# Antibody Fv design against 6-carboxy-5,6,7,8-tetrahydropterin synthase

The target was bacterial 6-carboxy-5,6,7,8-tetrahydropterin synthase: MSTRIFRLTVDDHIMIAHSLQSPFFGPAQGLHGATLSIHATFERAGLDEHGVVMDIGEATGLLDQALAPLRYANLDERPEFEGTYSTTEKVIEHIAETLTSQLPEGHGLRALEVEAEEHPRARAEVRVELV

Starting Fv, numbered sequentially along each chain: VH: QVQLKQSGPGLVQPSQSLSITCTVSGFSLTGYSIHWVRQSPGKGLEWLGVIRITGKQKYNTPFTSRLSINKDNSKSQVFFKMNSLQSNDTAIYYCARLRSTSVANLYYWGQGTLVTVSA VL: DILLTQSPVILSVSPGERVSFSCRASQSVFILLHWYQQRTNGSPRLLIKYSKNLESGIPSRFSGSGSGTDFTLSINSVESEDIADYYCQQSMQSPLTFGAGTKLELK

Predicted starting complex, target first:
Amino acid sequence: MSTRIFRLTVDDHIMIAHSLQSPFFGPAQGLHGATLSIHATFERAGLDEHGVVMDIGEATGLLDQALAPLRYANLDERPEFEGTYSTTEKVIEHIAETLTSQLPEGHGLRALEVEAEEHPRARAEVRVELV
Amino acid sequence: QVQLKQSGPGLVQPSQSLSITCTVSGFSLTGYSIHWVRQSPGKGLEWLGVIRITGKQKYNTPFTSRLSINKDNSKSQVFFKMNSLQSNDTAIYYCARLRSTSVANLYYWGQGTLVTVSA
Amino acid sequence: DILLTQSPVILSVSPGERVSFSCRASQSVFILLHWYQQRTNGSPRLLIKYSKNLESGIPSRFSGSGSGTDFTLSINSVESEDIADYYCQQSMQSPLTFGAGTKLELK
Repeated sequence: MSTRIFRLTVDDHIMIAHSLQSPFFGPAQGLHGATLSIHATFERAGLDEHGVVMDIGEATGLLDQALAPLRYANLDERPEFEGTYSTTEKVIEHIAETLTSQLPEGHGLRALEVEAEEHPRARAEVRVELV
Repeated sequence: QVQLKQSGPGLVQPSQSLSITCTVSGFSLTGYSIHWVRQSPGKGLEWLGVIRITGKQKYNTPFTSRLSINKDNSKSQVFFKMNSLQSNDTAIYYCARLRSTSVANLYYWGQGTLVTVSA
Repeated sequence: DILLTQSPVILSVSPGERVSFSCRASQSVFILLHWYQQRTNGSPRLLIKYSKNLESGIPSRFSGSGSGTDFTLSINSVESEDIADYYCQQSMQSPLTFGAGTKLELK
């Protein structure tokens, strides 16, 4: 008997400014703006008693809450990025940490994924195992 | 296991300099920033500054003219120096590290260094 | 700088009572508010991160709530080991700032 895996994805975006102050990053060393398209995926083995992965309104609200402090932010001024480069990978790692911290007790999810697209031809993703 | 160990207690004369060494283990200074916080009766907990993985510092504005934080990655040591101490600089001084590089809550703390500036 | 105002300054309670600690921010910090416990002669200990997320190893009698500017730490049944000072800290922006603390004592 195979286990069915269900996924719910909700989308949003943020506009940020940042600089990646290392010669490795070339022109990105200067302060510049970016729009990040964000996709949060909640993954569950089976469905809950209501036949869903989780309530879509709750999922959308959690993503909005995680993104709110980043909207129109200069990441160079944000404490969570002061010890590292604010690369797309680090930004989505932070978003995933925030989402994980706000999941309701007994959520039943097995994983959470956050994907960001800064440029149409490239995207980065982080997966957090919840079980 | 992650540990931050601070040099022992200090007695400092007015206008002198304070030096504290924070020796870390269980992680690399190339991967984590070290924050400094002090705790005094008058001002409570005050964030003083951070030395980043790159070695660049950020200091809380009131301390920029007299605070110097440096590190030696190969020795796993962070060096805190503050000049021109006055009696209101009497405090316990802590080094601290975040739990992970993607959050900004101070999870790992040194044991603290009591610094007394004679009146 | 974001000012964090904690109230009351001192809480005196009997063992087993429920207690709540208040922290108010001078501007929105969203959920980027964290709570620390400090026992006499100890370093601060992270209790709660992101307003409500209980840190590993912290007893379930502790809980947190709030977002934006108003935050609450609660202990649903105080034990003698909970005697300490409690601080909130924001991570919305640098400089990181702390509240002045609330002292919990037993009657």

All structures and binding effects described here came from computational prediction, not from experiments.

## CDR-H2, CDR-H3 and the VL loops

The first mutant changed VH valine 50 to proline, VH isoleucine 53 to leucine, VL phenylalanine 30 to methionine and VL leucine 32 to lysine. Predicted binding was greatly reduced. VL Lys32 gained a salt bridge to target Glu80, and VH Leu53 and VL Met30 touched more of the target, but VL Tyr50 lost its backbone hydrogen bond to target Gln102. Proline may also have strained the VH strand.

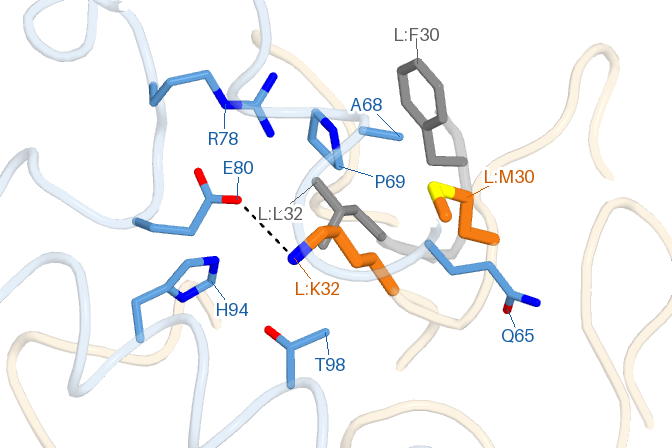
VL Met30 and Lys32 near target Pro69 and Glu80, with old side chains gray, new ones orange and target residues blue. Dashes in these pictures mark polar contacts in a single prediction; only those that persist from model to model count as bonds in the text.

Changing VH serine 102 to asparagine and VL isoleucine 31 to serine gave a poorer predicted binder. The asparagine added a hydrogen bond to the backbone of target Glu93, but the small serine gave up isoleucine's packing on target Gln65 and Gln102, possibly the greater cost.

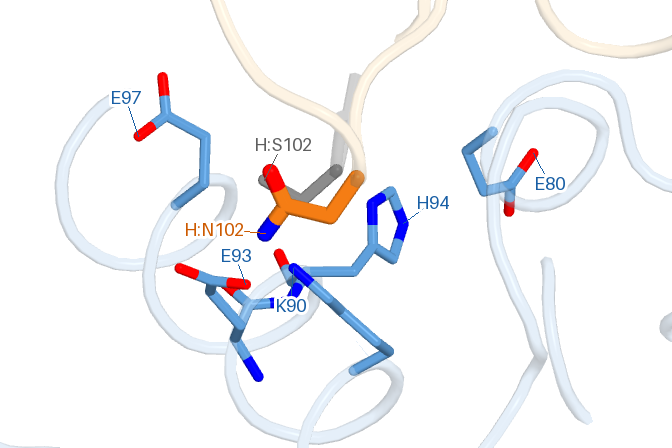
VH serine 102 to asparagine, beside target Glu93 and His94.

The next mutant combined VH serine 33 to phenylalanine, VH isoleucine 53 to methionine, VL glutamine 93 to arginine and VL serine 94 to glycine. Predicted binding fell sharply. VH Ser33 had lain near target Glu82 and Gly83, where a ring might not fit, but the complex could not be modelled reliably, leaving the cause open.

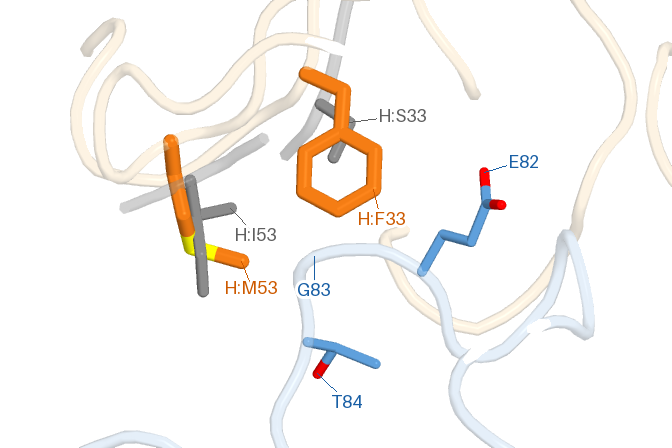
VH Phe33 and Met53 with target Glu82, Gly83 and Thr84.

With VH arginine 52 to lysine and VH serine 102 to proline, predicted binding improved. Proline kept serine's contacts with target Glu93 and His94, including the backbone hydrogen bond to the latter, and added packing on Glu80, Phe81 and Lys90. Its ring plausibly filled this site and stiffened the loop. VH Lys52 still lay against target Glu82, though without arginine's hydrogen bond. This mutant became the current lead.

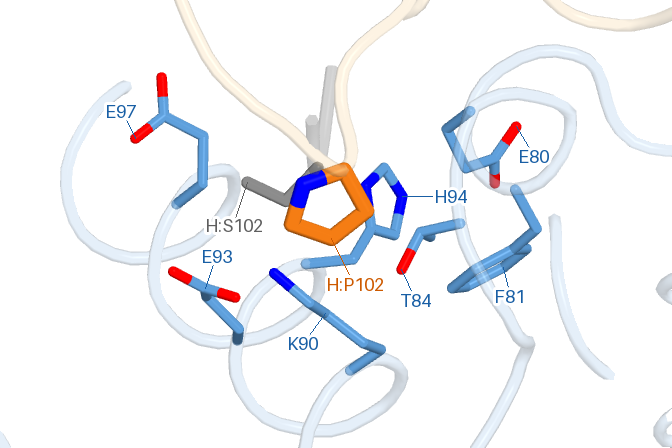
VH serine 102 to proline, among target Phe81, Lys90, Glu93 and His94.

Four VL changes followed: phenylalanine 30 to tyrosine, leucine 32 to phenylalanine, methionine 92 to leucine and leucine 96 to lysine. Predicted binding was reduced. VL Phe32 additionally reached target Thr98, while positions 30 and 92 kept their contacts. VL Lys96 traded packing on target Pro79 for a salt bridge to Glu82, perhaps a poor exchange for a nonpolar contact.

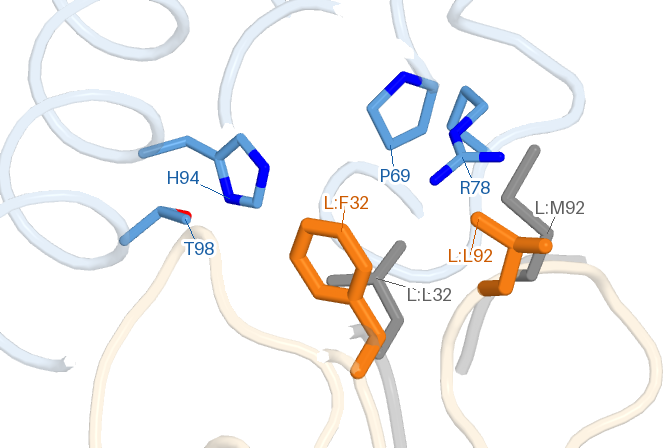
VL Leu92 and Phe32 near target Pro69, Arg78 and Thr98.

VH threonine 101 to valine, paired with VL phenylalanine 30 to tyrosine, also lowered predicted binding. Valine lacks a hydroxyl, and the hydrogen bond to target Lys90 disappeared. The tyrosine rested on target Ala68 and Pro69 as phenylalanine had. Either change could have been responsible.

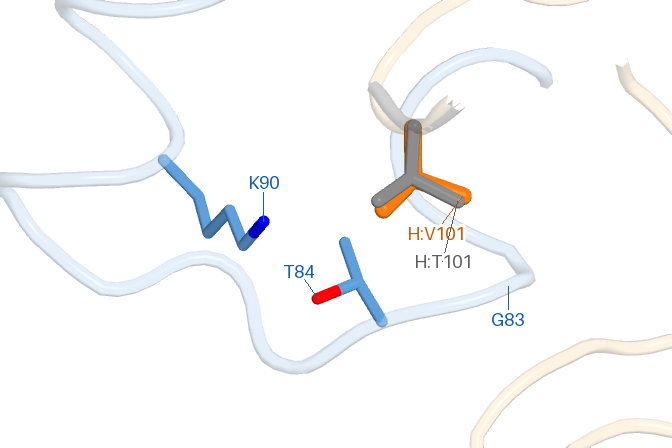
VH threonine 101 to valine, near target Lys90.

A mutant with VH lysine 58 to arginine and VL asparagine 53 to alanine was a better predicted binder. Arginine kept the salt bridge to target Glu82 and also packed against it, as its broad, flat charged group allows. VH Lys52 gained a salt bridge to the same glutamate, although VL Ser94 lost its hydrogen bond there. Alanine preserved the contact with target Ser101. Both changes joined the current lead.

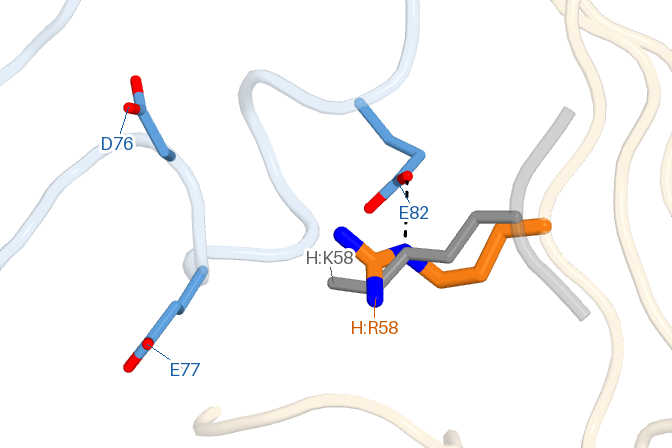
VH lysine 58 to arginine, beside target Glu82.

## The target helix around His94 and its surroundings

VH proline 102 to lysine was combined with VL lysine 52 to asparagine, VL methionine 92 to tyrosine and VL leucine 96 to valine. This was a much poorer predicted binder. VH Lys102 lost proline's packing and backbone hydrogen bond around target His94, and VL Asn52 no longer held target Gln102. The other two positions kept their contacts, so these losses were the likelier causes.

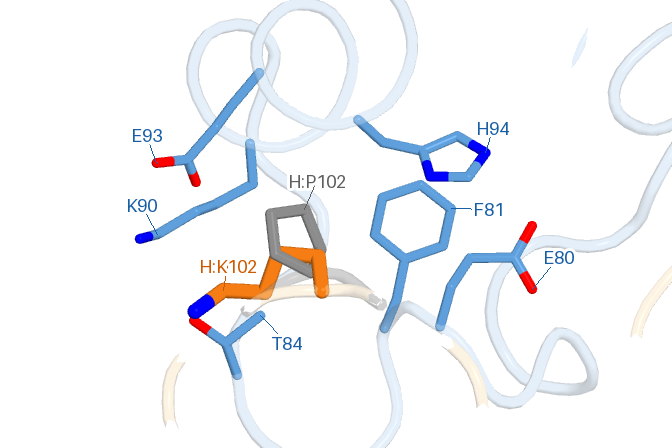
VH proline 102 to lysine, near target Phe81, Lys90 and His94.

Predicted binding was improved by VH threonine 101 to valine, VH valine 103 to serine, VL leucine 32 to tyrosine and VL methionine 92 to leucine together. VL Tyr32 retained packing on target Pro69 and added a hydrogen bond to His94, using both ring and hydroxyl. VH Ser103 exchanged packing on target Glu97 for a backbone-to-backbone hydrogen bond with Glu80. VH position 101 made little contact before or after, and VL Leu92 lost methionine's hold on target Pro69 and Arg78. All four were carried forward.

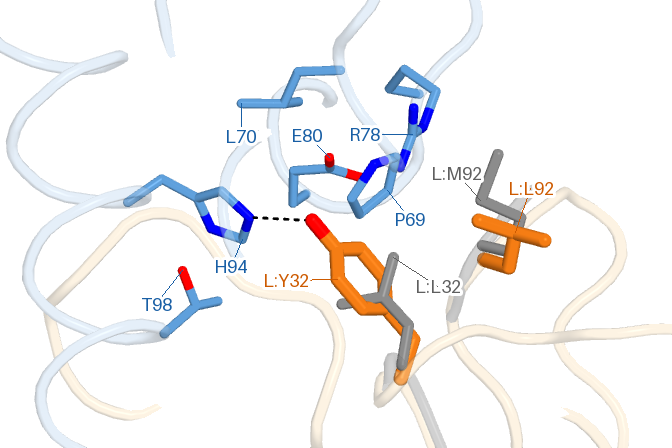
VL Tyr32 and Leu92 near target Pro69, Arg78 and His94.

Changing VH isoleucine 53 to asparagine and VL phenylalanine 30 to methionine left predicted binding essentially unchanged, and the current lead stayed. Methionine covered target Ala68 and Pro69 just as the ring had, while asparagine only grazed Gly83, where isoleucine had packed. Both positions appeared tolerant.

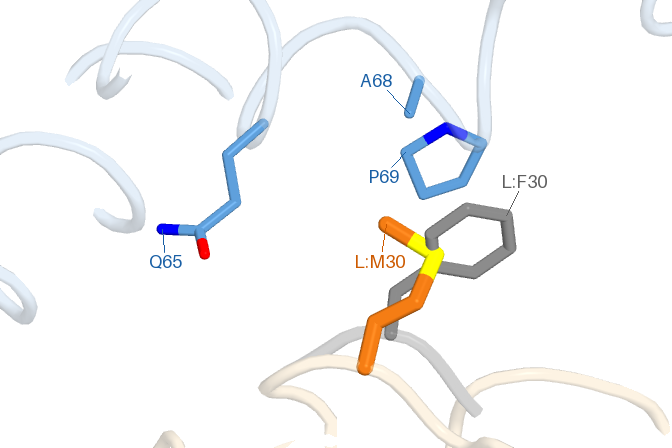
VL phenylalanine 30 to methionine, beside target Ala68 and Pro69.

Reverting VH valine 101 to threonine and VH serine 103 to valine made little difference to predicted binding, and neither was kept. The hydrogen bond to target Lys90 and packing on Glu97 returned, replacing the backbone bond to Glu80. The earlier four-change gain therefore probably came from the VL pair, with the contacts pointing to Tyr32.

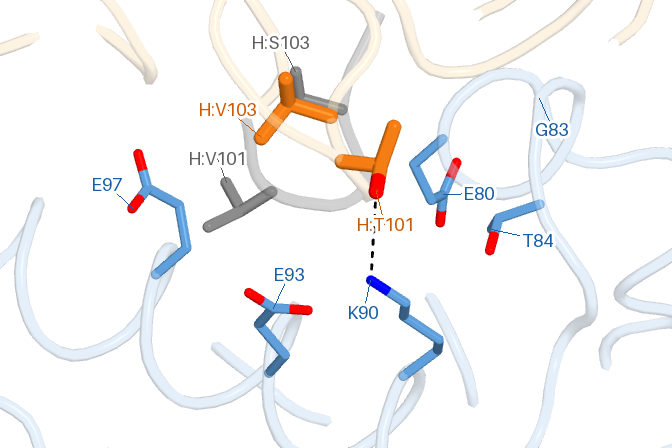
VH Thr101 and Val103 near target Glu80, Lys90 and Glu97.

The next mutant carried VH serine 33 to alanine, VH serine 103 to threonine, VL phenylalanine 30 to tyrosine and VL isoleucine 31 to phenylalanine. Predicted binding was about the same, so the current lead stood. VL Phe31 added target Ala66 to isoleucine's contacts, but VH Thr103 lost the bond to target Glu80, and VL Tyr50 lost packing on target His94 and Glu97. The other two changes altered little, and gains and losses may have cancelled.

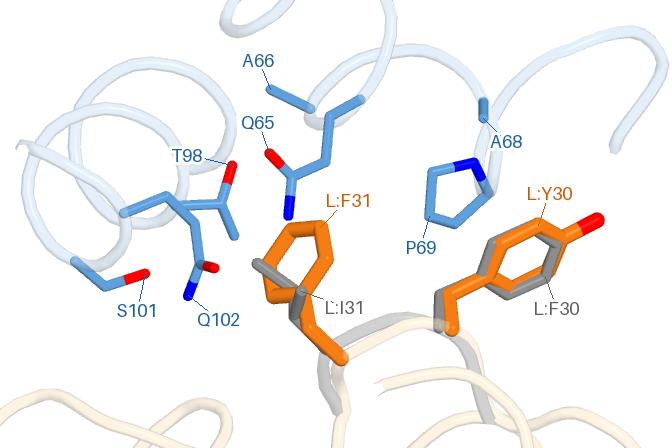
VL Phe31 and Tyr30 near target Gln65, Ala66, Pro69 and Gln102.

## The target's Pro79 to Glu82 stretch and neighboring contacts

VH arginine 58 to lysine, with VL leucine 92 to valine, glutamine 93 to arginine and serine 94 to alanine, reduced predicted binding. Lysine kept the salt bridge to target Glu82 but lost the packing, consistent with a preference for arginine. VL Val92 regained a backbone hydrogen bond to target Arg78, and positions 93 and 94 remained peripheral.

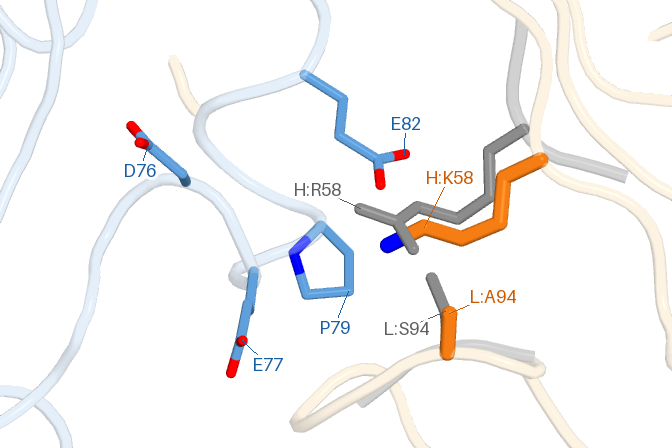
VH Lys58 and VL Ala94 near target Pro79 and Glu82.

Predicted binding dropped steeply with VL serine 91 to proline and VL serine 94 to aspartate. Both serines had only skirted the target. Aspartate placed a negative charge near target Glu82, probably repelling it, and VH Arg58 lost its packing there. Proline added no contact and may have distorted CDR-L3.

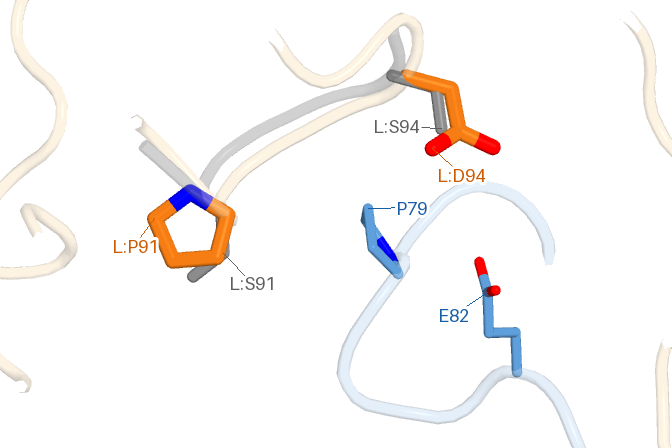
VL Asp94 and Pro91 near target Pro79 and Glu82.

VL tyrosine 50 to histidine plus VL leucine 96 to tyrosine produced a far poorer predicted binder. VL Tyr50 had lain along target His94, Glu97, Thr98 and Ser101, with a backbone hydrogen bond to Gln102; the smaller histidine lost nearly all of this. VL Tyr96 still met target Pro79, but the Fv shifted, and VH Lys52 and Arg58 paired with target Glu77 and stopped packing on Glu82. Lost helix coverage or added bulk could have driven the move.

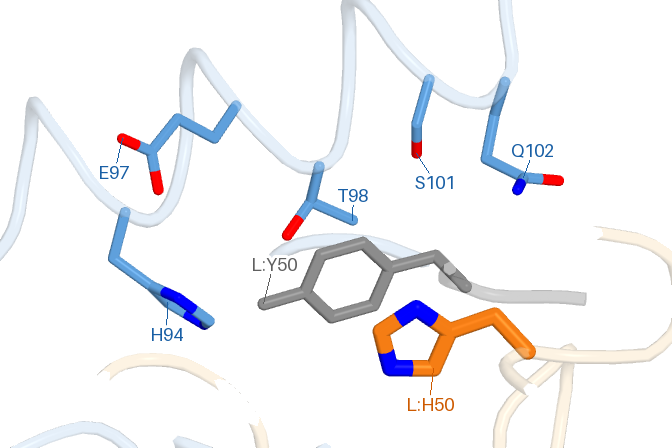
VL tyrosine 50 to histidine, beside target His94, Glu97, Thr98, Ser101 and Gln102.

Changing VH serine 103 to alanine and VL tyrosine 32 to arginine reduced predicted binding. Alanine kept the backbone bond to target Glu80, directing suspicion to the arginine. It preserved tyrosine's contacts and added a salt bridge to Glu80, but also approached the like charge of target Arg78, which may have outweighed that gain.

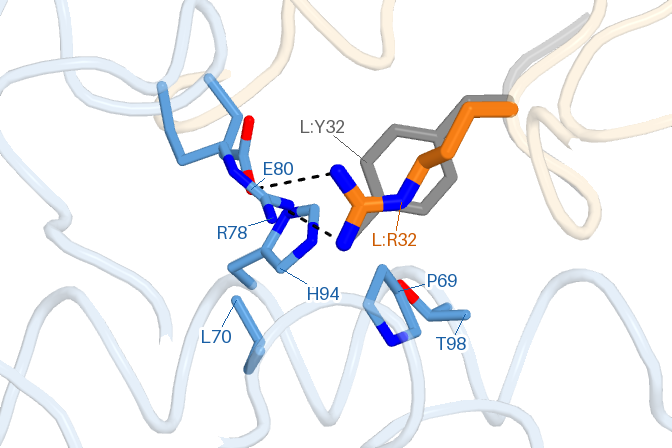
VL tyrosine 32 to arginine, near target Arg78, Glu80 and His94.

The mutant with VH lysine 52 to asparagine and VL serine 91 to methionine was a poorer predicted binder. The shorter, neutral asparagine contacted target Gly83 instead of Glu82, while methionine stayed marginal. VH Pro102 also lost packing on target Phe81 and Lys90, suggesting a disturbance beyond the changed residues.

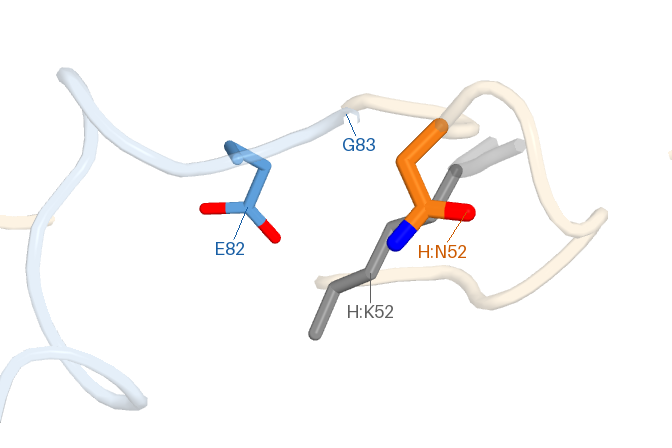
VH lysine 52 to asparagine, near target Glu82 and Gly83.

## What the predictions favor

The best design was the mutant that introduced VL Tyr32, a far better predicted binder than the start, with a confidently modelled interface. It carried VH Lys52, Arg58, Val101, Pro102 and Ser103, and VL Tyr32, Ala53 and Leu92.

Final sequence: VH: QVQLKQSGPGLVQPSQSLSITCTVSGFSLTGYSIHWVRQSPGKGLEWLGVIKITGKQRYNTPFTSRLSINKDNSKSQVFFKMNSLQSNDTAIYYCARLRSVPSANLYYWGQGTLVTVSA VL: DILLTQSPVILSVSPGERVSFSCRASQSVFIYLHWYQQRTNGSPRLLIKYSKALESGIPSRFSGSGSGTDFTLSINSVESEDIADYYCQQSLQSPLTFGAGTKLELK

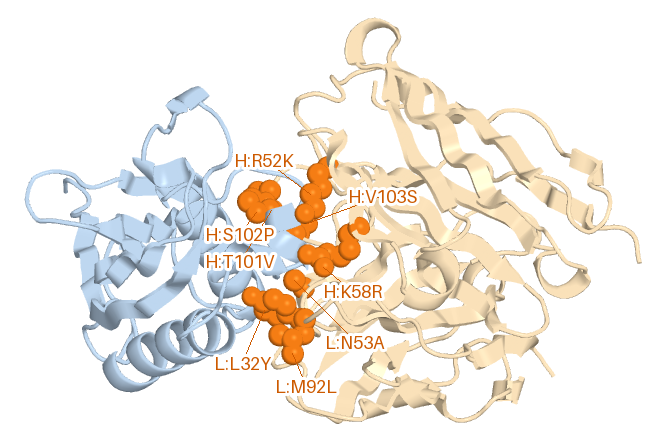
The final complex, with the target pale blue, the Fv pale orange and changed side chains as orange spheres.

Changes always came in groups, so individual preferences remained inferences. Along the target helix from Lys90 to Gln102, the predictions favored rings: proline at VH 102, tyrosine at VL 50, and tyrosine at VL 32 linking target Pro69 to His94. Target Glu82 was best met by long positive side chains, arginine at VH 58 and lysine at VH 52. Hydrophobic residues suited VL 30 and 31, and leucine suited VL 96 against target Pro79. VH 53, 101 and 103 allowed some variation.

The predictions argued against negative charge at VL 94, positive charge at VL 32 or 96, a smaller residue at VL 31 or 50, and proline at VH 50 or VL 91. Added salt bridges often accompanied poorer predicted binding, so they were no substitute for close packing.